Target: DUF7344 domain-containing protein from Halomarina, possibly one domain of it: MTHTSNAATSTARDPETLPLSVAYDLVRDSSRREVVRLLSAHPGPWTVSSLATELAATEAEADAAAVVDEDPHTRAAVRLYHCHLPRFADADVVTFDAETGTVAPGEFLPSLLPLV
Binder: the starting nanobody, numbered like the target straight along the chain shown: QVQLVESGGGLVQAGGSLRLSCAASGYTGELILMGWFRQAPGKEREGVAAMNLETGGTLYADSVKGRFTISRDKGKNTVYLQMDSLKPEDTATYYCAALEWVPGSDDYLHWGQGTQVTVSS

All structures and binding effects described here are computed predictions; none were measured.

### Trial 1: G57->W and L99->Y

The first candidate carried G57->W in CDR2 and L99->Y in CDR3, and its predicted affinity was much lower than that of the reference, here the starting design. In the reference, G57 only grazed the target's P114 and L115, while L99 lay against the target's R28. The candidate's complex could not be modelled with confidence, so its new contacts cannot be read. Both mutations added an aromatic ring, but the pair does not show which one did the harm. The reference was kept.

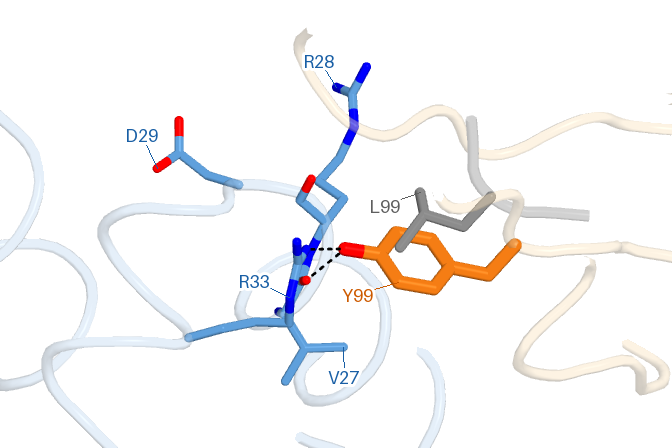
Close-up of L99->Y, with the old side chain in gray, the new one in orange and the target's V27, R28, D29 and R33 in blue. Each close-up shows one of several predicted models, with close polar atoms joined by dashes; a bond that most other predictions lack is treated as absent in the text.

### Trial 2: L33->I and T58->I

Here L33->I in CDR1 was combined with T58->I in CDR2. Predicted affinity was higher, and this candidate became the reference. I33 kept the nonpolar contacts that L33 had made with the target's Y24 and L115. At position 58, a slight touch on P114 and L115 became a slight touch on P114 alone. Nearby, the binder's L59 now also packed against P114. These changes are small and do not clearly explain the gain, which belongs to the pair.

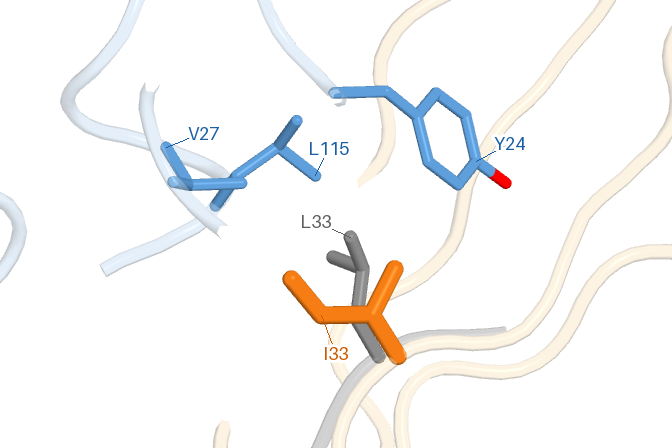
Close-up of L33->I with the target's Y24, V27 and L115.

### Trial 3: I32->D and T55->Y

The next candidate joined I32->D in CDR1 to T55->Y in CDR2. It fell far below the reference in predicted affinity and was dropped. I32 had rested against the target's R33, and D32 formed a salt bridge with it instead. T55 had lightly touched P114 and V116, whereas Y55 packed against V116. Both new contacts look favorable, so they do not explain the drop. One possible cost is charge repulsion, since the binder's D62 and D106 now sat near the target's acidic E16 and D29.

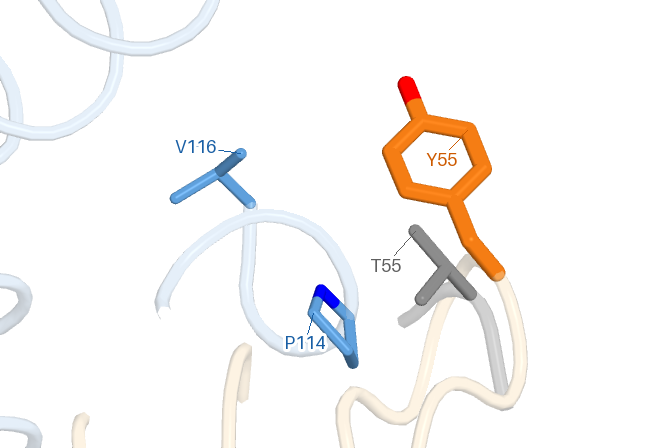
Close-up of T55->Y with the target's P114 and V116.

### Trial 4: L109->E

This candidate had a single mutation in CDR3, L109->E. Its predicted affinity was higher, so it became the new reference. L109 had packed against the target's Y24 and R28; E109 gave up the contact with Y24 and formed a salt bridge with R28. The likely reason is charge, as an acidic side chain suits a basic arginine better than a greasy one does. The binder's D62, in the framework, also gained contact with T17.

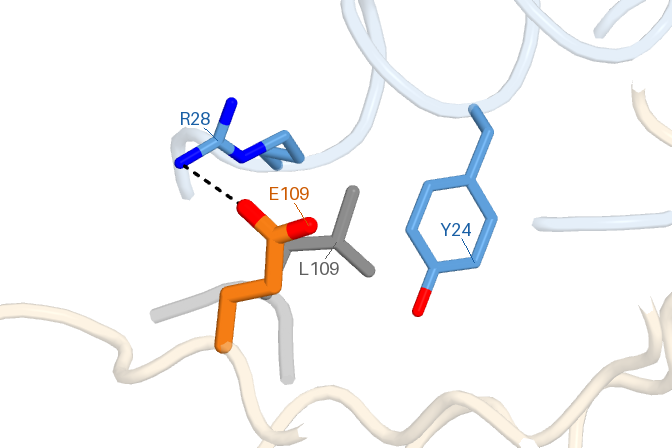
Close-up of L109->E with the target's Y24 and R28.

### Trial 5: D107->W and E109->Q

Two CDR3 mutations, D107->W and E109->Q, were made together, and predicted affinity was much lower. The reference stayed. D107 had paired with the target's R33 through a salt bridge and hydrogen-bonded to the backbone of S30. W107 merely packed against R33. E109 had bridged to R28, but Q109 turned to Y24, with a hydrogen bond and packing. The candidate thus lost two negative charges facing two arginines, which probably hurt, though the share of each mutation is unknown.

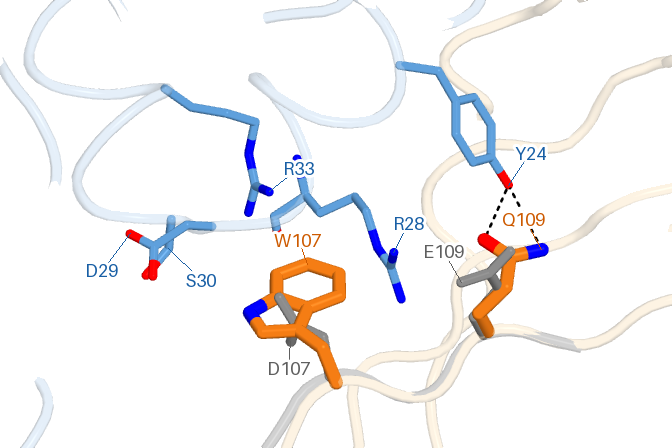
Close-up of D107->W and E109->Q, the old binder laid onto the new pose, with the target's Y24, R28, D29, S30 and R33.

### Trial 6: N52->S and L59->W

With N52->S and L59->W, both in CDR2, predicted affinity dropped far below the reference, which was retained. N52 had hydrogen-bonded to the backbone of the target's L115 and packed against its side; S52 kept only the packing. W59 still met L20 and L115, as L59 had. Elsewhere, the binder's A50 lost L115 and D62 lost T17, while the backbones of G35 and A97 gained hydrogen bonds to Y24. The missing hydrogen bond from position 52 may have mattered, but the larger side chain at 59 cannot be ruled out.

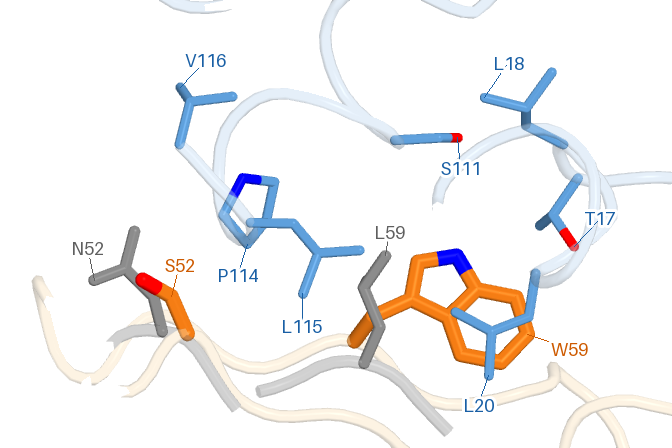
Close-up of L59->W and N52->S with the target's T17, L18, L20, S111, P114, L115 and V116.

### Trial 7: I58->Y

Only CDR2 position 58 changed in this candidate, by I58->Y. Predicted affinity was about the same, and the reference was not replaced. Both I58 and Y58 made no more than a glancing contact with the target's P114. A side chain that hardly meets the target would be expected to have little influence, whether it is aliphatic or aromatic.

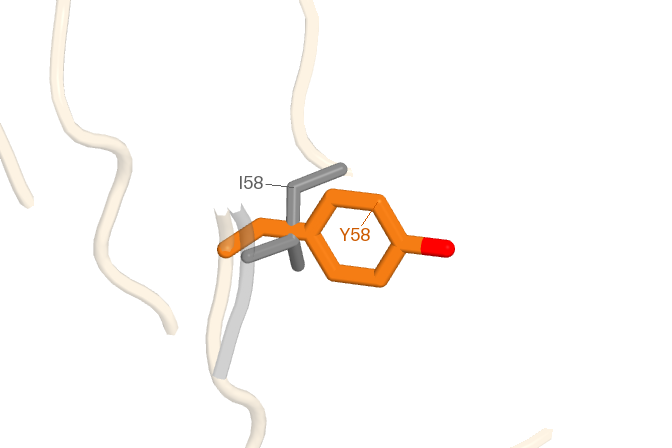
Close-up of I58->Y, where no target residue is close enough to be drawn.

### Trial 8: N52->I and L59->G

This candidate paired N52->I with L59->G in CDR2, and its predicted affinity was much lower; the reference remained in place. I52 still packed against the target's L115 but could not keep N52's hydrogen bond to that residue's backbone. L59 had packed against L20 and L115, and G59, with no side chain, only brushed them. The binder's A50 also lost L115. Lost polar and nonpolar contact may both have contributed, and the pair does not separate them.

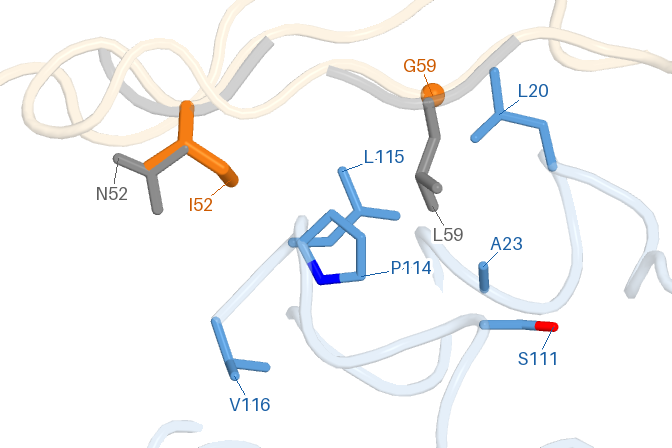
Close-up of L59->G and N52->I with the target's L20, A23, S111, P114, L115 and V116.

### Trial 9: G57->I

G57->I was tested alone in CDR2. It gave a much lower predicted affinity, and the reference was kept. Where G57 had barely met the target's P114 and L115, I57 packed against P114. That contact came with losses nearby: A50 and N52 no longer packed against L115, and N52's hydrogen bond moved from the backbone of L115 to that of P114. The added bulk probably disturbed better contacts around it.

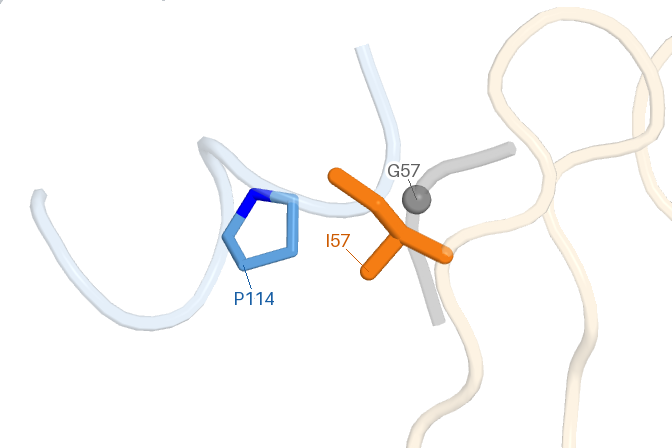
Close-up of G57->I with the target's P114.

### Trial 10: I58->E and D107->N

I58->E in CDR2 and D107->N in CDR3 together left predicted affinity about the same, so the reference did not change. E58 touched P114 as lightly as I58 had. D107's salt bridge with the target's R33 gave way to a hydrogen bond from N107, which also packed against R28 and hydrogen-bonded to its backbone. N52 gained a hydrogen bond to the backbone of V116. Asparagine, though uncharged, is still polar, and its new hydrogen bonds may have made up for the lost charge.

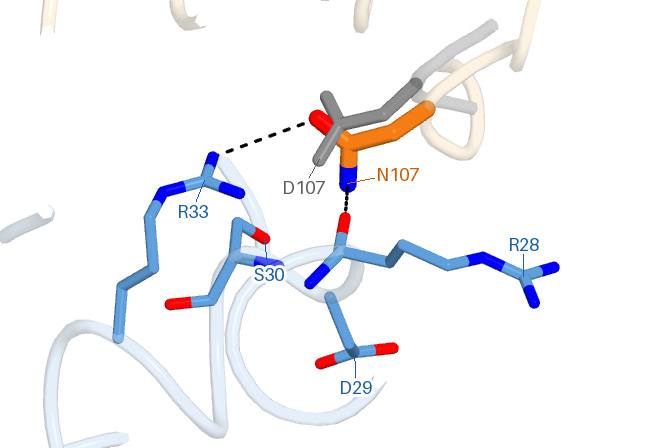
Close-up of D107->N with the target's R28, D29, S30 and R33.

### Trial 11: I32->D

I32->D, seen earlier beside T55->Y, was now made alone. Predicted affinity was essentially unchanged, and the reference stood. I32 had only skimmed the target's R33, while D32 formed a salt bridge with it. Meanwhile the binder's D107 moved close to the target's D29, a like charge, and D62 lost its packing with T17. The gain in charge pairing may have been offset by that repulsion. The result also casts suspicion on T55->Y in the earlier pair, although the reference had changed in between.

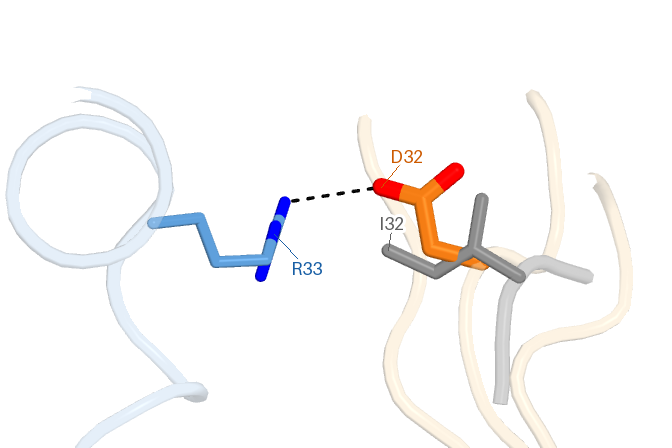
Close-up of I32->D with the target's R33.

### Trial 12: I32->T and D106->E

This candidate combined I32->T in CDR1 with D106->E in CDR3. It had higher predicted affinity and became the reference. T32 packed against the target's R33, which I32 had hardly met. D106 had made no lasting contact, but E106 formed salt bridges with R28, R32 and R87, and its backbone hydrogen-bonded to D29. Glutamate is longer than aspartate with the same charge, which may have let it reach the arginines. The two mutations were not tested apart.

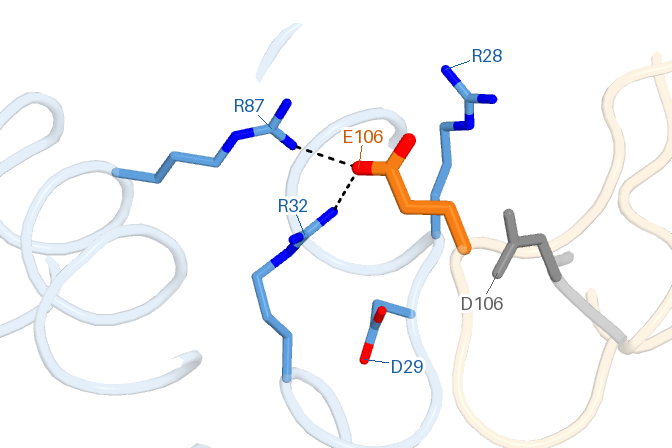
Close-up of D106->E, the old binder laid onto the new pose, with the target's R28, D29, R32 and R87.

### Trial 13: S105->A and D107->Q

S105->A and D107->Q, both in CDR3, brought a lower predicted affinity, and the candidate was set aside. S105 had lightly touched the target's D29, S30 and R79, and A105 held no lasting contact. D107 had bridged to R33 and contacted R28, partly through backbone hydrogen bonds; Q107 packed against D29 instead. Losing a negative charge beside arginines is a likely cause. Unlike N107 earlier, Q107 made no hydrogen bond to R33.

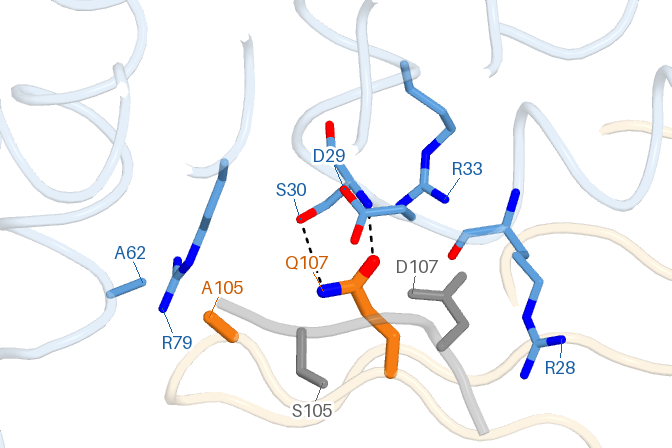
Close-up of D107->Q and S105->A with the target's R28, D29, S30, R33, A62 and R79.

### Trial 14: L59->A and A97->G

L59->A in CDR2 was joined with A97->G in CDR3. Predicted affinity stayed about the same, and the reference was kept. L59 had packed against the target's L20, P114 and L115, whereas A59 kept only L115. Position 97 brushed Y24 before and after. The binder's A50 exchanged L115 for L20, and E106 came close to the like-charged D29. The contacts suggest a loss that the prediction does not show, and they do not explain why.

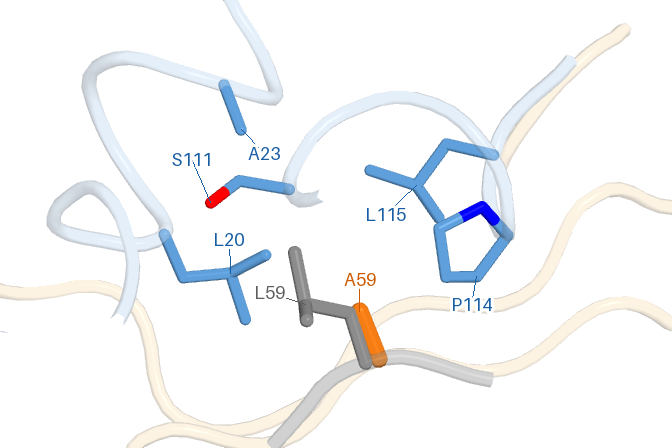
Close-up of L59->A with the target's L20, A23, S111, P114 and L115.

### Trial 15: N52->I and A98->R

In this candidate N52->I in CDR2 accompanied A98->R in CDR3, and predicted affinity was much lower. The reference held. N52 had hydrogen-bonded to the backbone of the target's L115 and packed against it, while the backbone of A98 had hydrogen-bonded to Y24. No reliable model of the new complex emerged, so the fate of these contacts is unknown. Isoleucine cannot replace asparagine's side-chain hydrogen bond, but the large, charged R98 may be equally to blame.

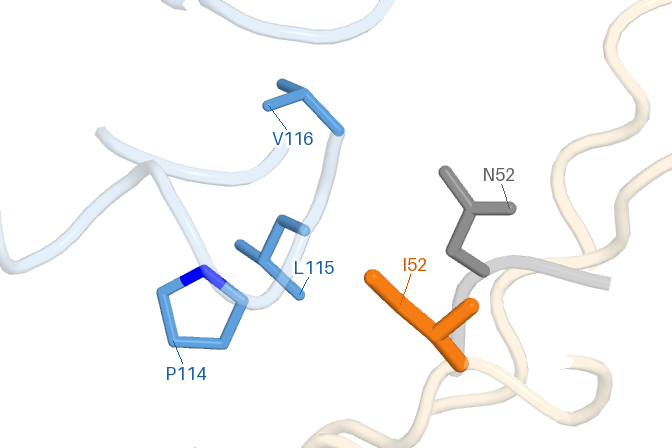
Close-up of N52->I with the target's P114, L115 and V116.

### Trial 16: E109->A

E109->A, a single CDR3 mutation, left predicted affinity about the same, and the reference was not replaced. E109 had packed against the target's R28 and formed a salt bridge with it; A109 scarcely touched it. The binder's L59 also lost P114. E106 and D107 still engaged R28, which may be why the loss of one more acidic partner cost so little.

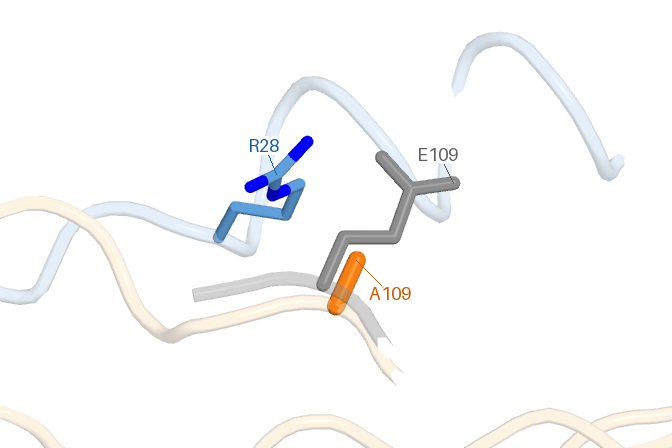
Close-up of E109->A with the target's R28.

### The final design

The best design was the candidate from trial 12, with I32->T, L33->I, T58->I, D106->E and L109->E. Its predicted affinity was far higher than that of the starting nanobody, and its interface was modelled with confidence.

Final design: QVQLVESGGGLVQAGGSLRLSCAASGYTGELTIMGWFRQAPGKEREGVAAMNLETGGILYADSVKGRFTISRDKGKNTVYLQMDSLKPEDTATYYCAALEWVPGSEDYEHWGQGTQVTVSS

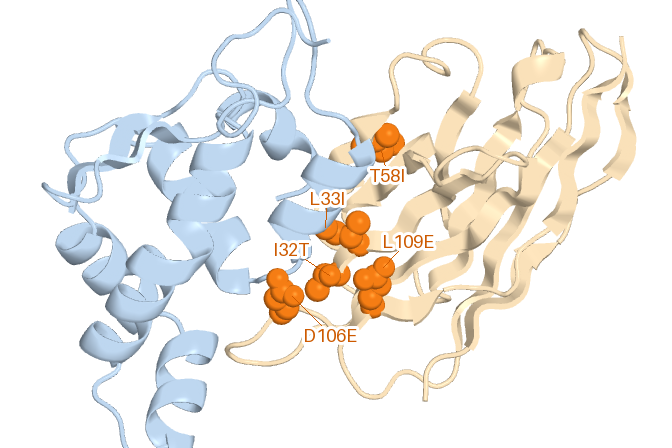
The whole final complex, with the target in pale blue, the binder in pale orange and the side chains that differ from the start as orange spheres.

### What this target wants from a binder

The predictions favor a binder that meets two kinds of surface. Around the target's Y24 and L115 they favor compact nonpolar side chains, such as I33, F37 and A50. L59 adds to this patch, but alanine there, paired with A97->G, cost nothing. N52 is best kept: all three candidates that replaced it fell far, though each carried a second mutation.

Facing R28, R32, R33 and R87, the predictions favor acidic CDR3 side chains. E106 came with a gain, shared with T32. D107 appears useful; asparagine was tolerated in a pair, while glutamine and tryptophan came with losses in theirs. At 109, glutamate was better than leucine, yet alanine later matched it once E106 was present. Acids should be kept away from the target's own D29 and E16.

Position 57 should stay glycine, since isoleucine alone was very costly. Tyrosine at 55 is suspect but was never tested alone. Position 58 is permissive, and 32 accepts varied side chains, so both offer room for changes made for other reasons.